# Side-chain requirements of a minibinder against a Conexibacter deaminase

A surface that combines a short helix with the edge of a β-strand poses a mixed chemical problem: a binder must cover nonpolar side chains while accommodating nearby charges and backbone groups that would otherwise bond with water. Such a site on the 2-iminobutanoate/2-iminopropanoate deaminase from Conexibacter was the target of a 74-residue minibinder. All structures and binding outcomes described here were computed, and none was tested by experiment.

Target sequence: MSGSRPERREATAPPTAPGPAGPYSSAIVSGGFLFLAGQAAITPEGAIVRGTIEEQTEMTLANLAAVAEAAGADLRDAVKVTVYLTDIALWARMNTVYARWFDDPKPVRTVVACELNGFDVEIDAIVAVRS

Starting binder sequence: MKLRIRGELSRIIAELRRALEEADEEEAAAIRKALSSLERLDEDVKEEGMEIPEMEIELYRDSDGRAKITITVH

Structure prediction before any mutation:
């Protein structure tokens, strides 16, 4: 019975990070990894912060870190990160903040320029977790 | 047109400038917007002393027939 479905466990966002704004989980643990839903510069109360790209990147990574911590994981153990930017011109400035959040070896990464809904950066991550 | 370019930033900028010569109005608008962003990126990377990895750019038409450019970097 227990082997007939893949094991997956939801991790709920803490009060210090925004919760889901739609039909999705903030995080799922499966297969030795934590899968984090995308985060942006949004306060725990759900307000979009319209700051500099540096301010938005800092808040976005802080939100991911808060959800990871609540799940018993550490964002610094990320293995893969995806960054979405409204404008690729923001890449260098985004990196000035991003670089402080990860130690070597850095997670594998893709950065994509695309439209976003009210903010200039969104980030998701896959984090290694202890079995 | 369909256009996919992979390479260093300076090569991508040069290729997009060449593509403008053959672009229709909508394609040209998308290309000019991408060039503006890439040229600002080039300035910022040089000022910060950063190295930027090779990029991929694709010009295509979406499901509504609008010209779009996607940009991927690591």
């Amino acid at each position: 019975m227990s082997g007939s479905r893949p094991e997956r466990r939801e991790a709920t966002a803490p009060p210090t990070a925004p919760g889901p704004a739609g039909p999705y989980s903030s995080a799922i643990v499966s297969g030795g990894f934590l899968f984090l839903a995308g985060q942006a510069a949004i306060t725990p109360e759900g307000a979009i912060v319209r700051g500099t790209i540096e301010e938005q990147t800092e808040m976005t990574l802080a939100n991911l870190a808060a959800v990871a911590e609540a799940a018993g994981a550490d964002l610094r153990d990320a293995v893969k990160v995806t960054v979405y930017l409204t404008d690729i011109a923001l890449w260098a400035r985004m990196n000035t903040v991003y670089a402080r959040w990860f130690d070597d070896p850095k997670p594998v990464r893709t950065v994509v320029a695309c439209e976003l809904n009210g903010f200039d950066v969104e980030i998701d991550a896959i984090v290694a977790v202890r079995s | 047109m369909k256009l996919r370019i992979r390479g260093e930033l300076s090569r991508i900028i040069a290729e997009l400038r060449r593509a403008l010569e053959e672009a229709d109005e909508e394609e040209a608008a998308a290309i000019r917007k991408a060039l503006s962003s890439l040229e600002r990126l080039d300035e910022d990377v040089k000022e910060e002393g950063m190295e930027i990895p090779e990029m991929e750019i694709e010009l295509y038409r979406d499901s509504d027939g609008r010209a779009k450019i996607t940009i991927t970097v690591h």

In the starting model, the binder's second helix met target Asp87 through Ser37 and Arg40. Binder Leu41, Val45, Ile52, Pro53 and Val73 surrounded target Trp91, while Ile71 and Val73, in the third strand, paired with the backbone of target Ala113 and Val111. Each mutant was made from, and compared with, the best design so far, termed the reference.

## S37V/M50V/I52N

The S37V/M50V/I52N mutant was predicted to bind far more weakly than the reference. No reliable complex was obtained. In the binder, Ser37 had hydrogen-bonded to target Asp87, and loop residues Met50 and Ile52 had covered target Ala92 and Trp91. Losing the hydroxyl or the nonpolar cover could each have contributed.

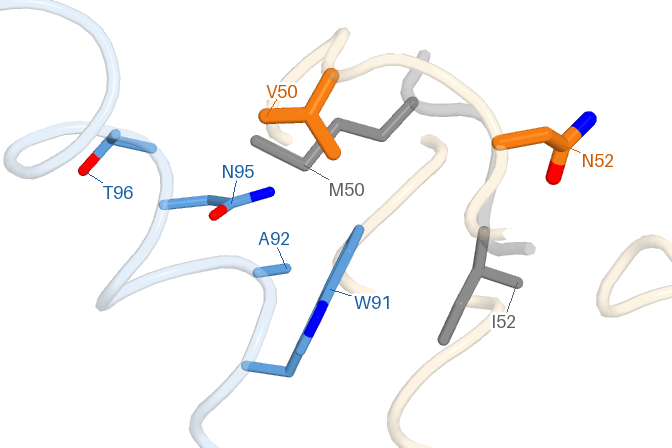
Binder mutations M50V/I52N beside target Trp91, Ala92, Asn95 and Thr96, with old side chains gray, new ones orange and target residues blue. Throughout, dashed lines are the polar contacts of just the one model drawn; the discussion ignores those that don't recur across predictions.

## L41P

With L41P introduced, the predicted affinity fell sharply. The binder, whose Leu41 had rested against target Trp91, could no longer be placed with confidence. Proline lacks both the reach of leucine and a backbone amide hydrogen, so it probably removed packing and disturbed the second helix.

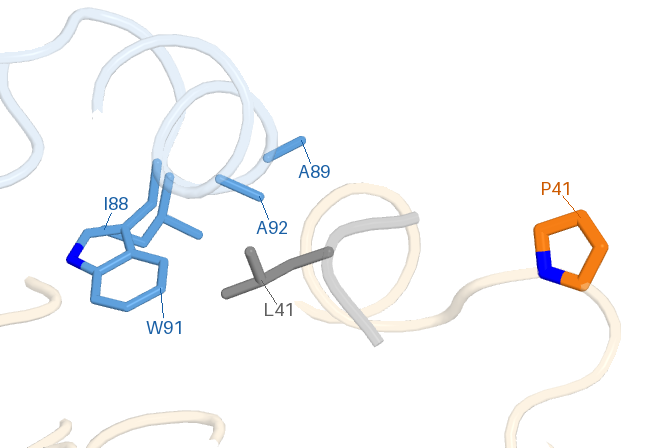
L41P, overlaid on the earlier design's pose, with target Ile88, Ala89, Trp91 and Ala92.

## M50Q/D64E/V73I

According to the prediction, M50Q/D64E/V73I bound better than the reference, which it replaced. Binder Gln50 kept methionine's contact with target Ala92, and its amide added hydrogen bonds to that residue's backbone and to target Asn95. The larger Ile73 preserved valine's packing and strand pairing while also reaching target Ile88. Binder Glu48 now touched target Thr96, whereas loop position 64 remained without a lasting contact. The gain plausibly arose at position 50, position 73 or both.

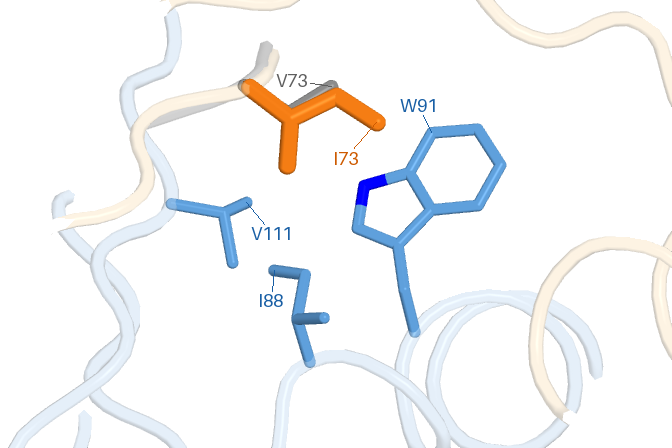
V73I with target Ile88, Trp91 and Val111.

## L38Q/I71V/H74Y

When the binder took on L38Q/I71V/H74Y, its modelled engagement was essentially preserved, and the reference was kept. Helical Gln38, like leucine, only grazed target Ile88. Val71 retained the packing on target Ile88 and the backbone bond to Ala113. Terminal Tyr74 gave up histidine's hydrogen bonds to target Arg109 and most of its contact with Thr110, suggesting that these were dispensable.

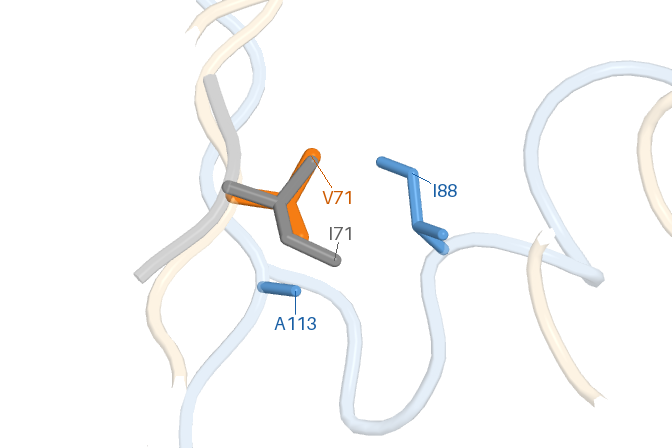
I71V with target Ile88 and Ala113.

## S37R/V45M/E48R

The S37R/V45M/E48R mutant and the reference were predicted to bind about equally, so these helix mutations were not retained. Binder Arg37 formed a salt bridge with target Asp87 and a hydrogen bond to the Thr86 backbone. Met45 stayed on target Trp91, and position 48 shifted from target Thr96 to Ala92. Binder Gln50, however, lost its hold on target Ala92 and Asn95, so gains and losses may have cancelled.

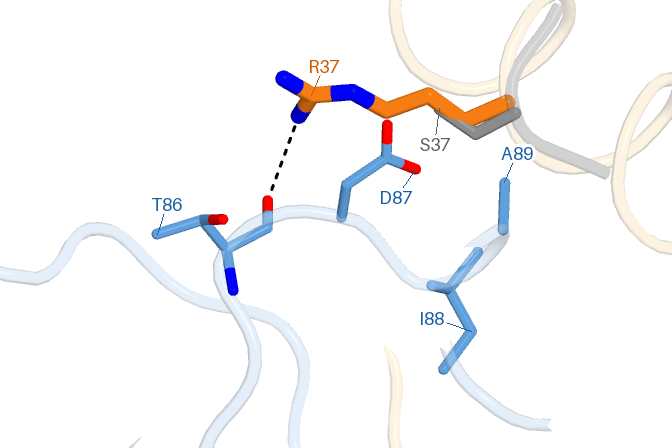
S37R with target Thr86, Asp87, Ile88 and Ala89.

## E48L/E54D/S63G

With E48L/E54D/S63G introduced, the computed affinity rose, and this mutant became the reference. Where binder Glu48 had touched only target Thr96, Leu48 lay across Ala92, Arg93 and Thr96. Leucine suits the methyl and methylene groups of this patch, making it the likeliest cause, although it was not tested alone. Binder loop positions 54 and 63 made no persistent contact before or after.

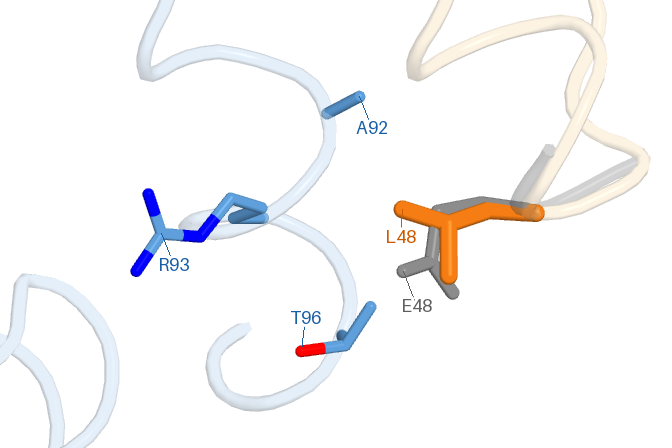
E48L with target Ala92, Arg93 and Thr96.

## V45L/I52Y/I71V

According to the prediction, V45L/I52Y/I71V bound much like the reference, which remained in place. Binder Leu45 extended its packing from target Trp91 to Ala92, Asp44 gained contact with target Arg93, and Val71 behaved like isoleucine. Tyr52 lost the hold that isoleucine had on target Trp91, perhaps offsetting the additions along the helix.

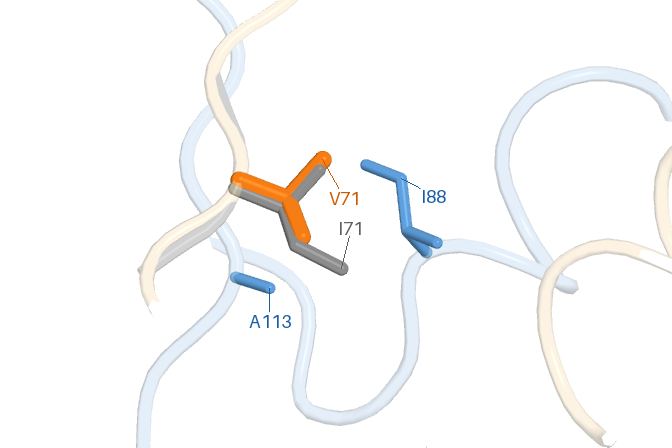
I71V beside target Ile88 and Ala113.

## L38D/L48W/H74P

When the binder took on L38D/L48W/H74P, its predicted engagement was severely impaired. The contacts did not readily explain this. Binder Asp38 still grazed target Ile88, Trp48 covered the same residues as leucine, and Pro74 lost packing on target Thr110 but made backbone hydrogen bonds to Trp91 and Arg109. Aspartate in place of a helical leucine, or proline at the strand's end, may have strained the binder itself.

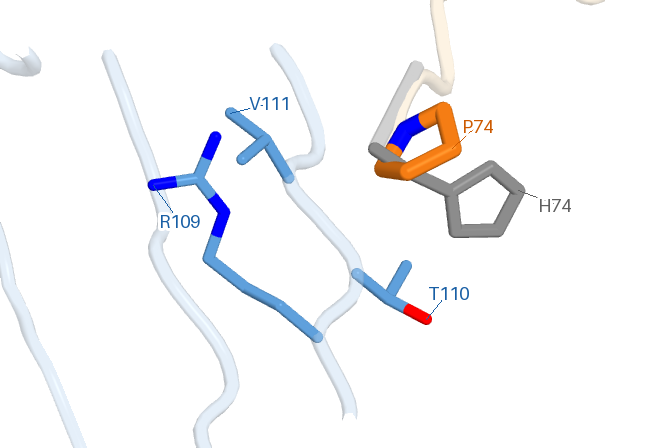
H74P with target Arg109, Thr110 and Val111.

## S37A/Q50F/I71V

The S37A/Q50F/I71V mutant was predicted to bind far more weakly than the reference. Binder Ala37 lost the hydrogen bond to target Asp87, and Phe50 replaced glutamine's hydrogen bonds with packing on target Ala92, Asn95 and Thr96. Val71, tolerated earlier, here lost its backbone bond to target Ala113. Binder Arg40 moved away from target Arg93 and paired with Asp87, but this apparently could not make up for the missing hydrogen bonds.

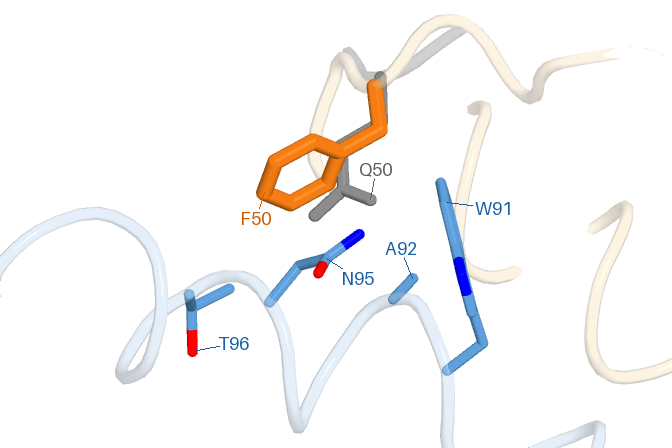
Q50F with target Trp91, Ala92, Asn95 and Thr96.

## P53Y

With P53Y introduced, the predicted affinity rose, and the mutation was carried into the reference. Binder Pro53 had touched target Trp91, yet Tyr53 made no stable contact. Elsewhere, binder Leu41 gained packing on target Ala89 and Arg40 no longer lay near the like-charged target Arg93, while Ile73 lost packing on target Val111 and His74 its backbone bond to target Arg109. The benefit was presumably indirect, perhaps a resettling of the loop once proline's constraint was lifted.

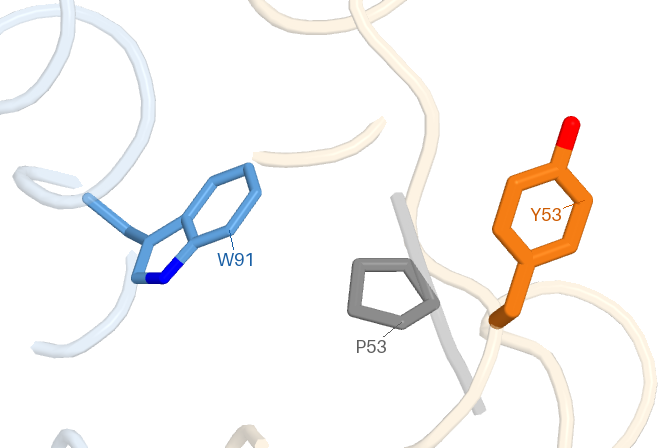
P53Y with target Trp91.

## S37A/L41R/Q50T

According to the prediction, S37A/L41R/Q50T bound far worse than the reference. No dependable binding mode emerged. Binder Leu41 had nestled among target Ile88, Ala89 and Trp91, a nonpolar setting probably ill suited to arginine. The hydrogen-bonding side chains of binder Ser37 and Gln50 were also replaced, so the cause could not be isolated.

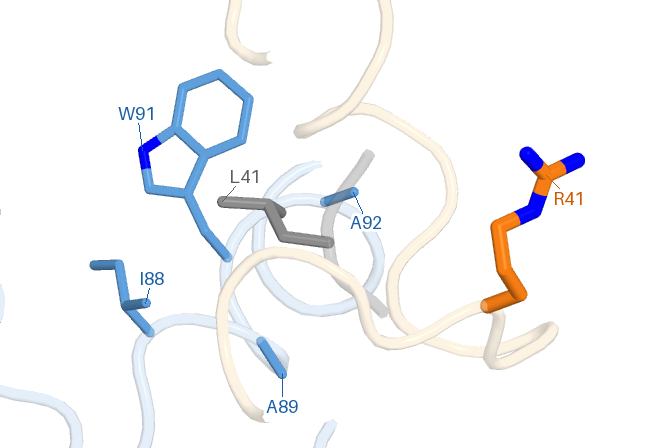
L41R, overlaid on the earlier design's pose, with target Ile88, Ala89, Trp91 and Ala92.

## S37L/I71M/T72L

When the binder took on S37L/I71M/T72L, its modelled engagement was greatly impaired. Leu37 could not hydrogen-bond to target Asp87 and merely brushed it. Met71 kept the contacts with target Ile88 and Ala113, and Leu72 packed against target Val112, which threonine had only skimmed. The lost hydrogen bond may have mattered, as may the removal of β-branched residues, which favor strand geometry.

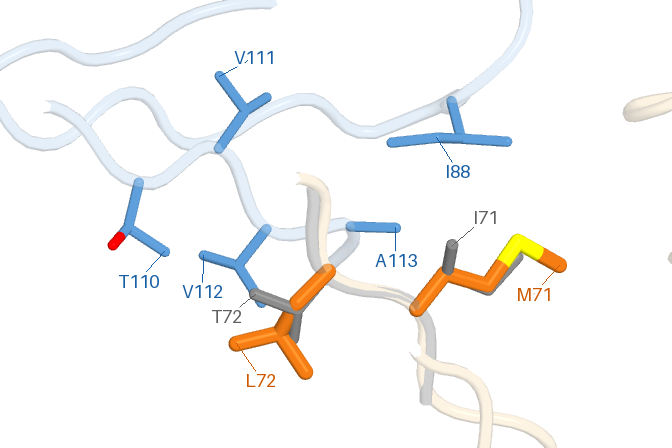
I71M/T72L with target Ile88, Thr110, Val111, Val112 and Ala113.

## D44Y/I52D/I71W

The D44Y/I52D/I71W mutant was predicted to bind much more weakly than the reference. Its position on the target was unresolved. Helical Asp44 of the binder had been peripheral, but Ile52 had covered target Trp91 and Ile71 had fitted against target Ile88. A carboxylate beside the target's indole, or a bulky ring at the strand pairing, could each have disrupted the interface.

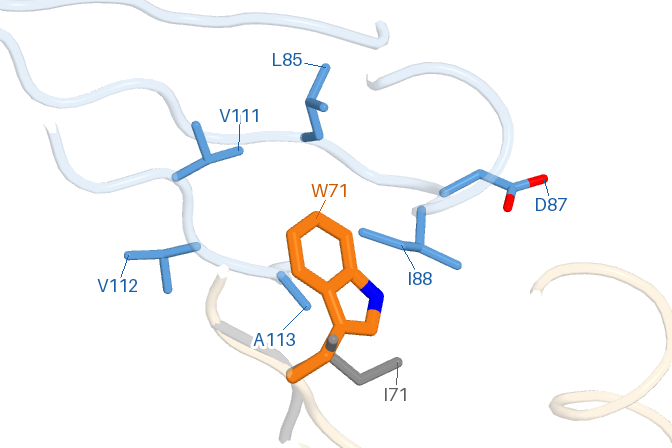
I71W with target Leu85, Asp87, Ile88, Val111, Val112 and Ala113.

## L48M/Q50S/E51A

With L48M/Q50S/E51A introduced, the computed affinity fell steeply. Binder Met48 kept target Ala92 but lost Arg93 and Thr96. Ser50, probably too short, retained none of glutamine's contacts with target Trp91, Ala92 and Asn95, and Ala51 lost a marginal contact with target Trp91. Together, the mutations appeared to loosen the end of the binder's helix and the adjoining loop from the target.

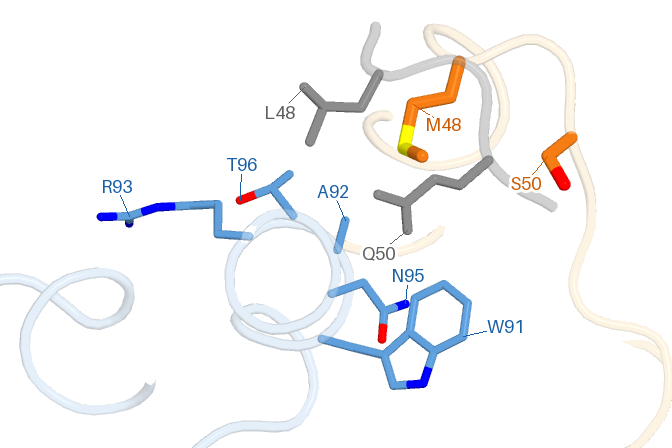
Q50S/L48M with target Trp91, Ala92, Arg93, Asn95 and Thr96.

## I52F

According to the prediction, I52F bound worse than the reference. Binder Phe52 still lay against target Trp91, but Leu41 lost its packing on target Ala89. The contacts offered only a partial explanation: the larger ring may have shifted the fit of the neighboring helix.

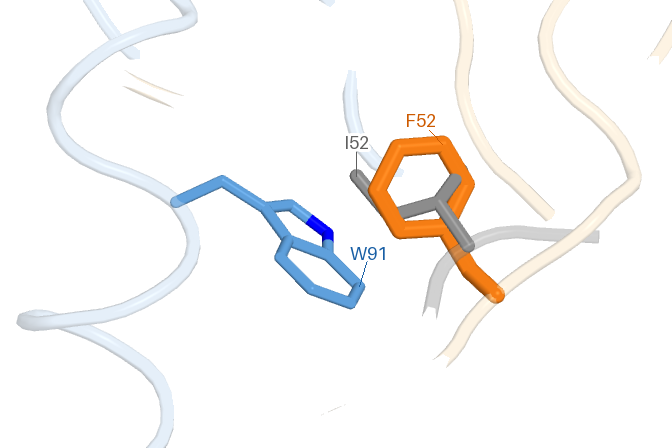
I52F with target Trp91.

## L38A/L41Y/H74I

When the binder took on L38A/L41Y/H74I, its predicted engagement was severely impaired. No convincing complex was found. Binder Leu38 and His74 had made only glancing contacts, which directed suspicion toward Tyr41, a larger and more polar residue in leucine's place among target Ile88, Ala89 and Trp91. Ala38 might also have weakened the binder's internal packing.

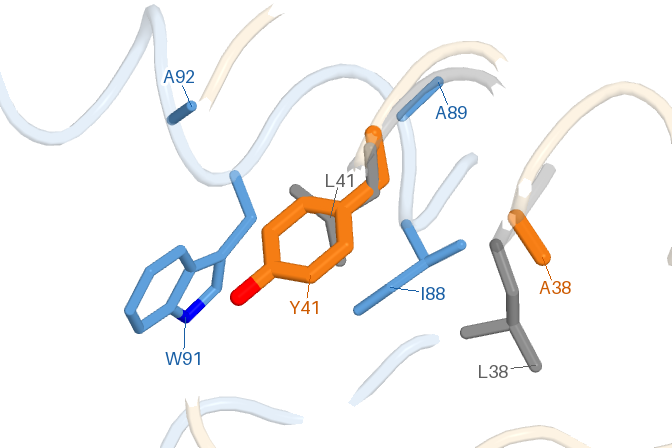
L41Y/L38A with target Ile88, Ala89, Trp91 and Ala92.

## The final design and the preferences of the site

The best design carried E48L/M50Q/P53Y/E54D/S63G/D64E/V73I. Its interface was modelled with confidence, and it was predicted to bind far better than the starting design.

Final binder sequence: MKLRIRGELSRIIAELRRALEEADEEEAAAIRKALSSLERLDEDVKELGQEIYDMEIELYRDGEGRAKITITIH

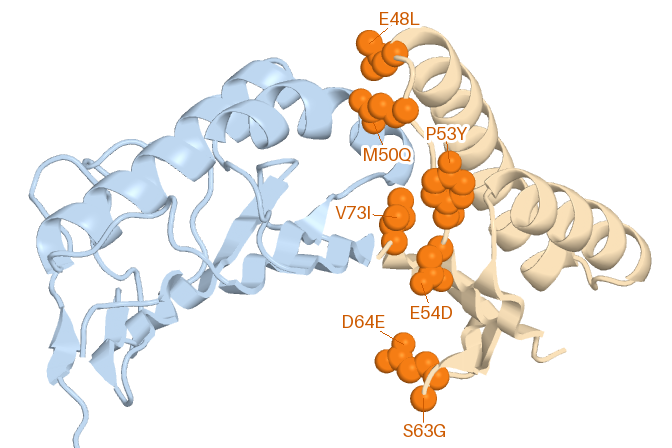
The final complex, with the target pale blue, the binder pale orange and side chains that differ from the start as orange spheres.

The predictions favored medium-sized aliphatic side chains around target Ile88 and Trp91, supplied by binder Leu41, Val45, Ile52, Ile71 and Ile73. The last two also paired with the backbone of target Ala113 and Val111, and binder Leu48 extended the nonpolar cover across target Ala92, Arg93 and Thr96. At the margins, polar partners were preferred: a hydrogen-bond donor at binder position 37 and Arg40 for target Asp87, and Gln50, long enough to reach target Asn95 and the Ala92 backbone.

The predictions disfavored proline at binder position 41 and, less strongly, phenylalanine at 52, each tested alone. Evidence from combined mutations, and therefore less certain, argued against charged or aromatic residues at 41, nonpolar residues at 37, short or aromatic residues at 50, small polar residues at 52, and methionine or tryptophan at 71. Position 45 appeared to tolerate larger nonpolar chains. Overall, the models favored a close aliphatic fit around the target's tryptophan, with the binder's helix, the strand pairing and the flanking hydrogen bonds left intact.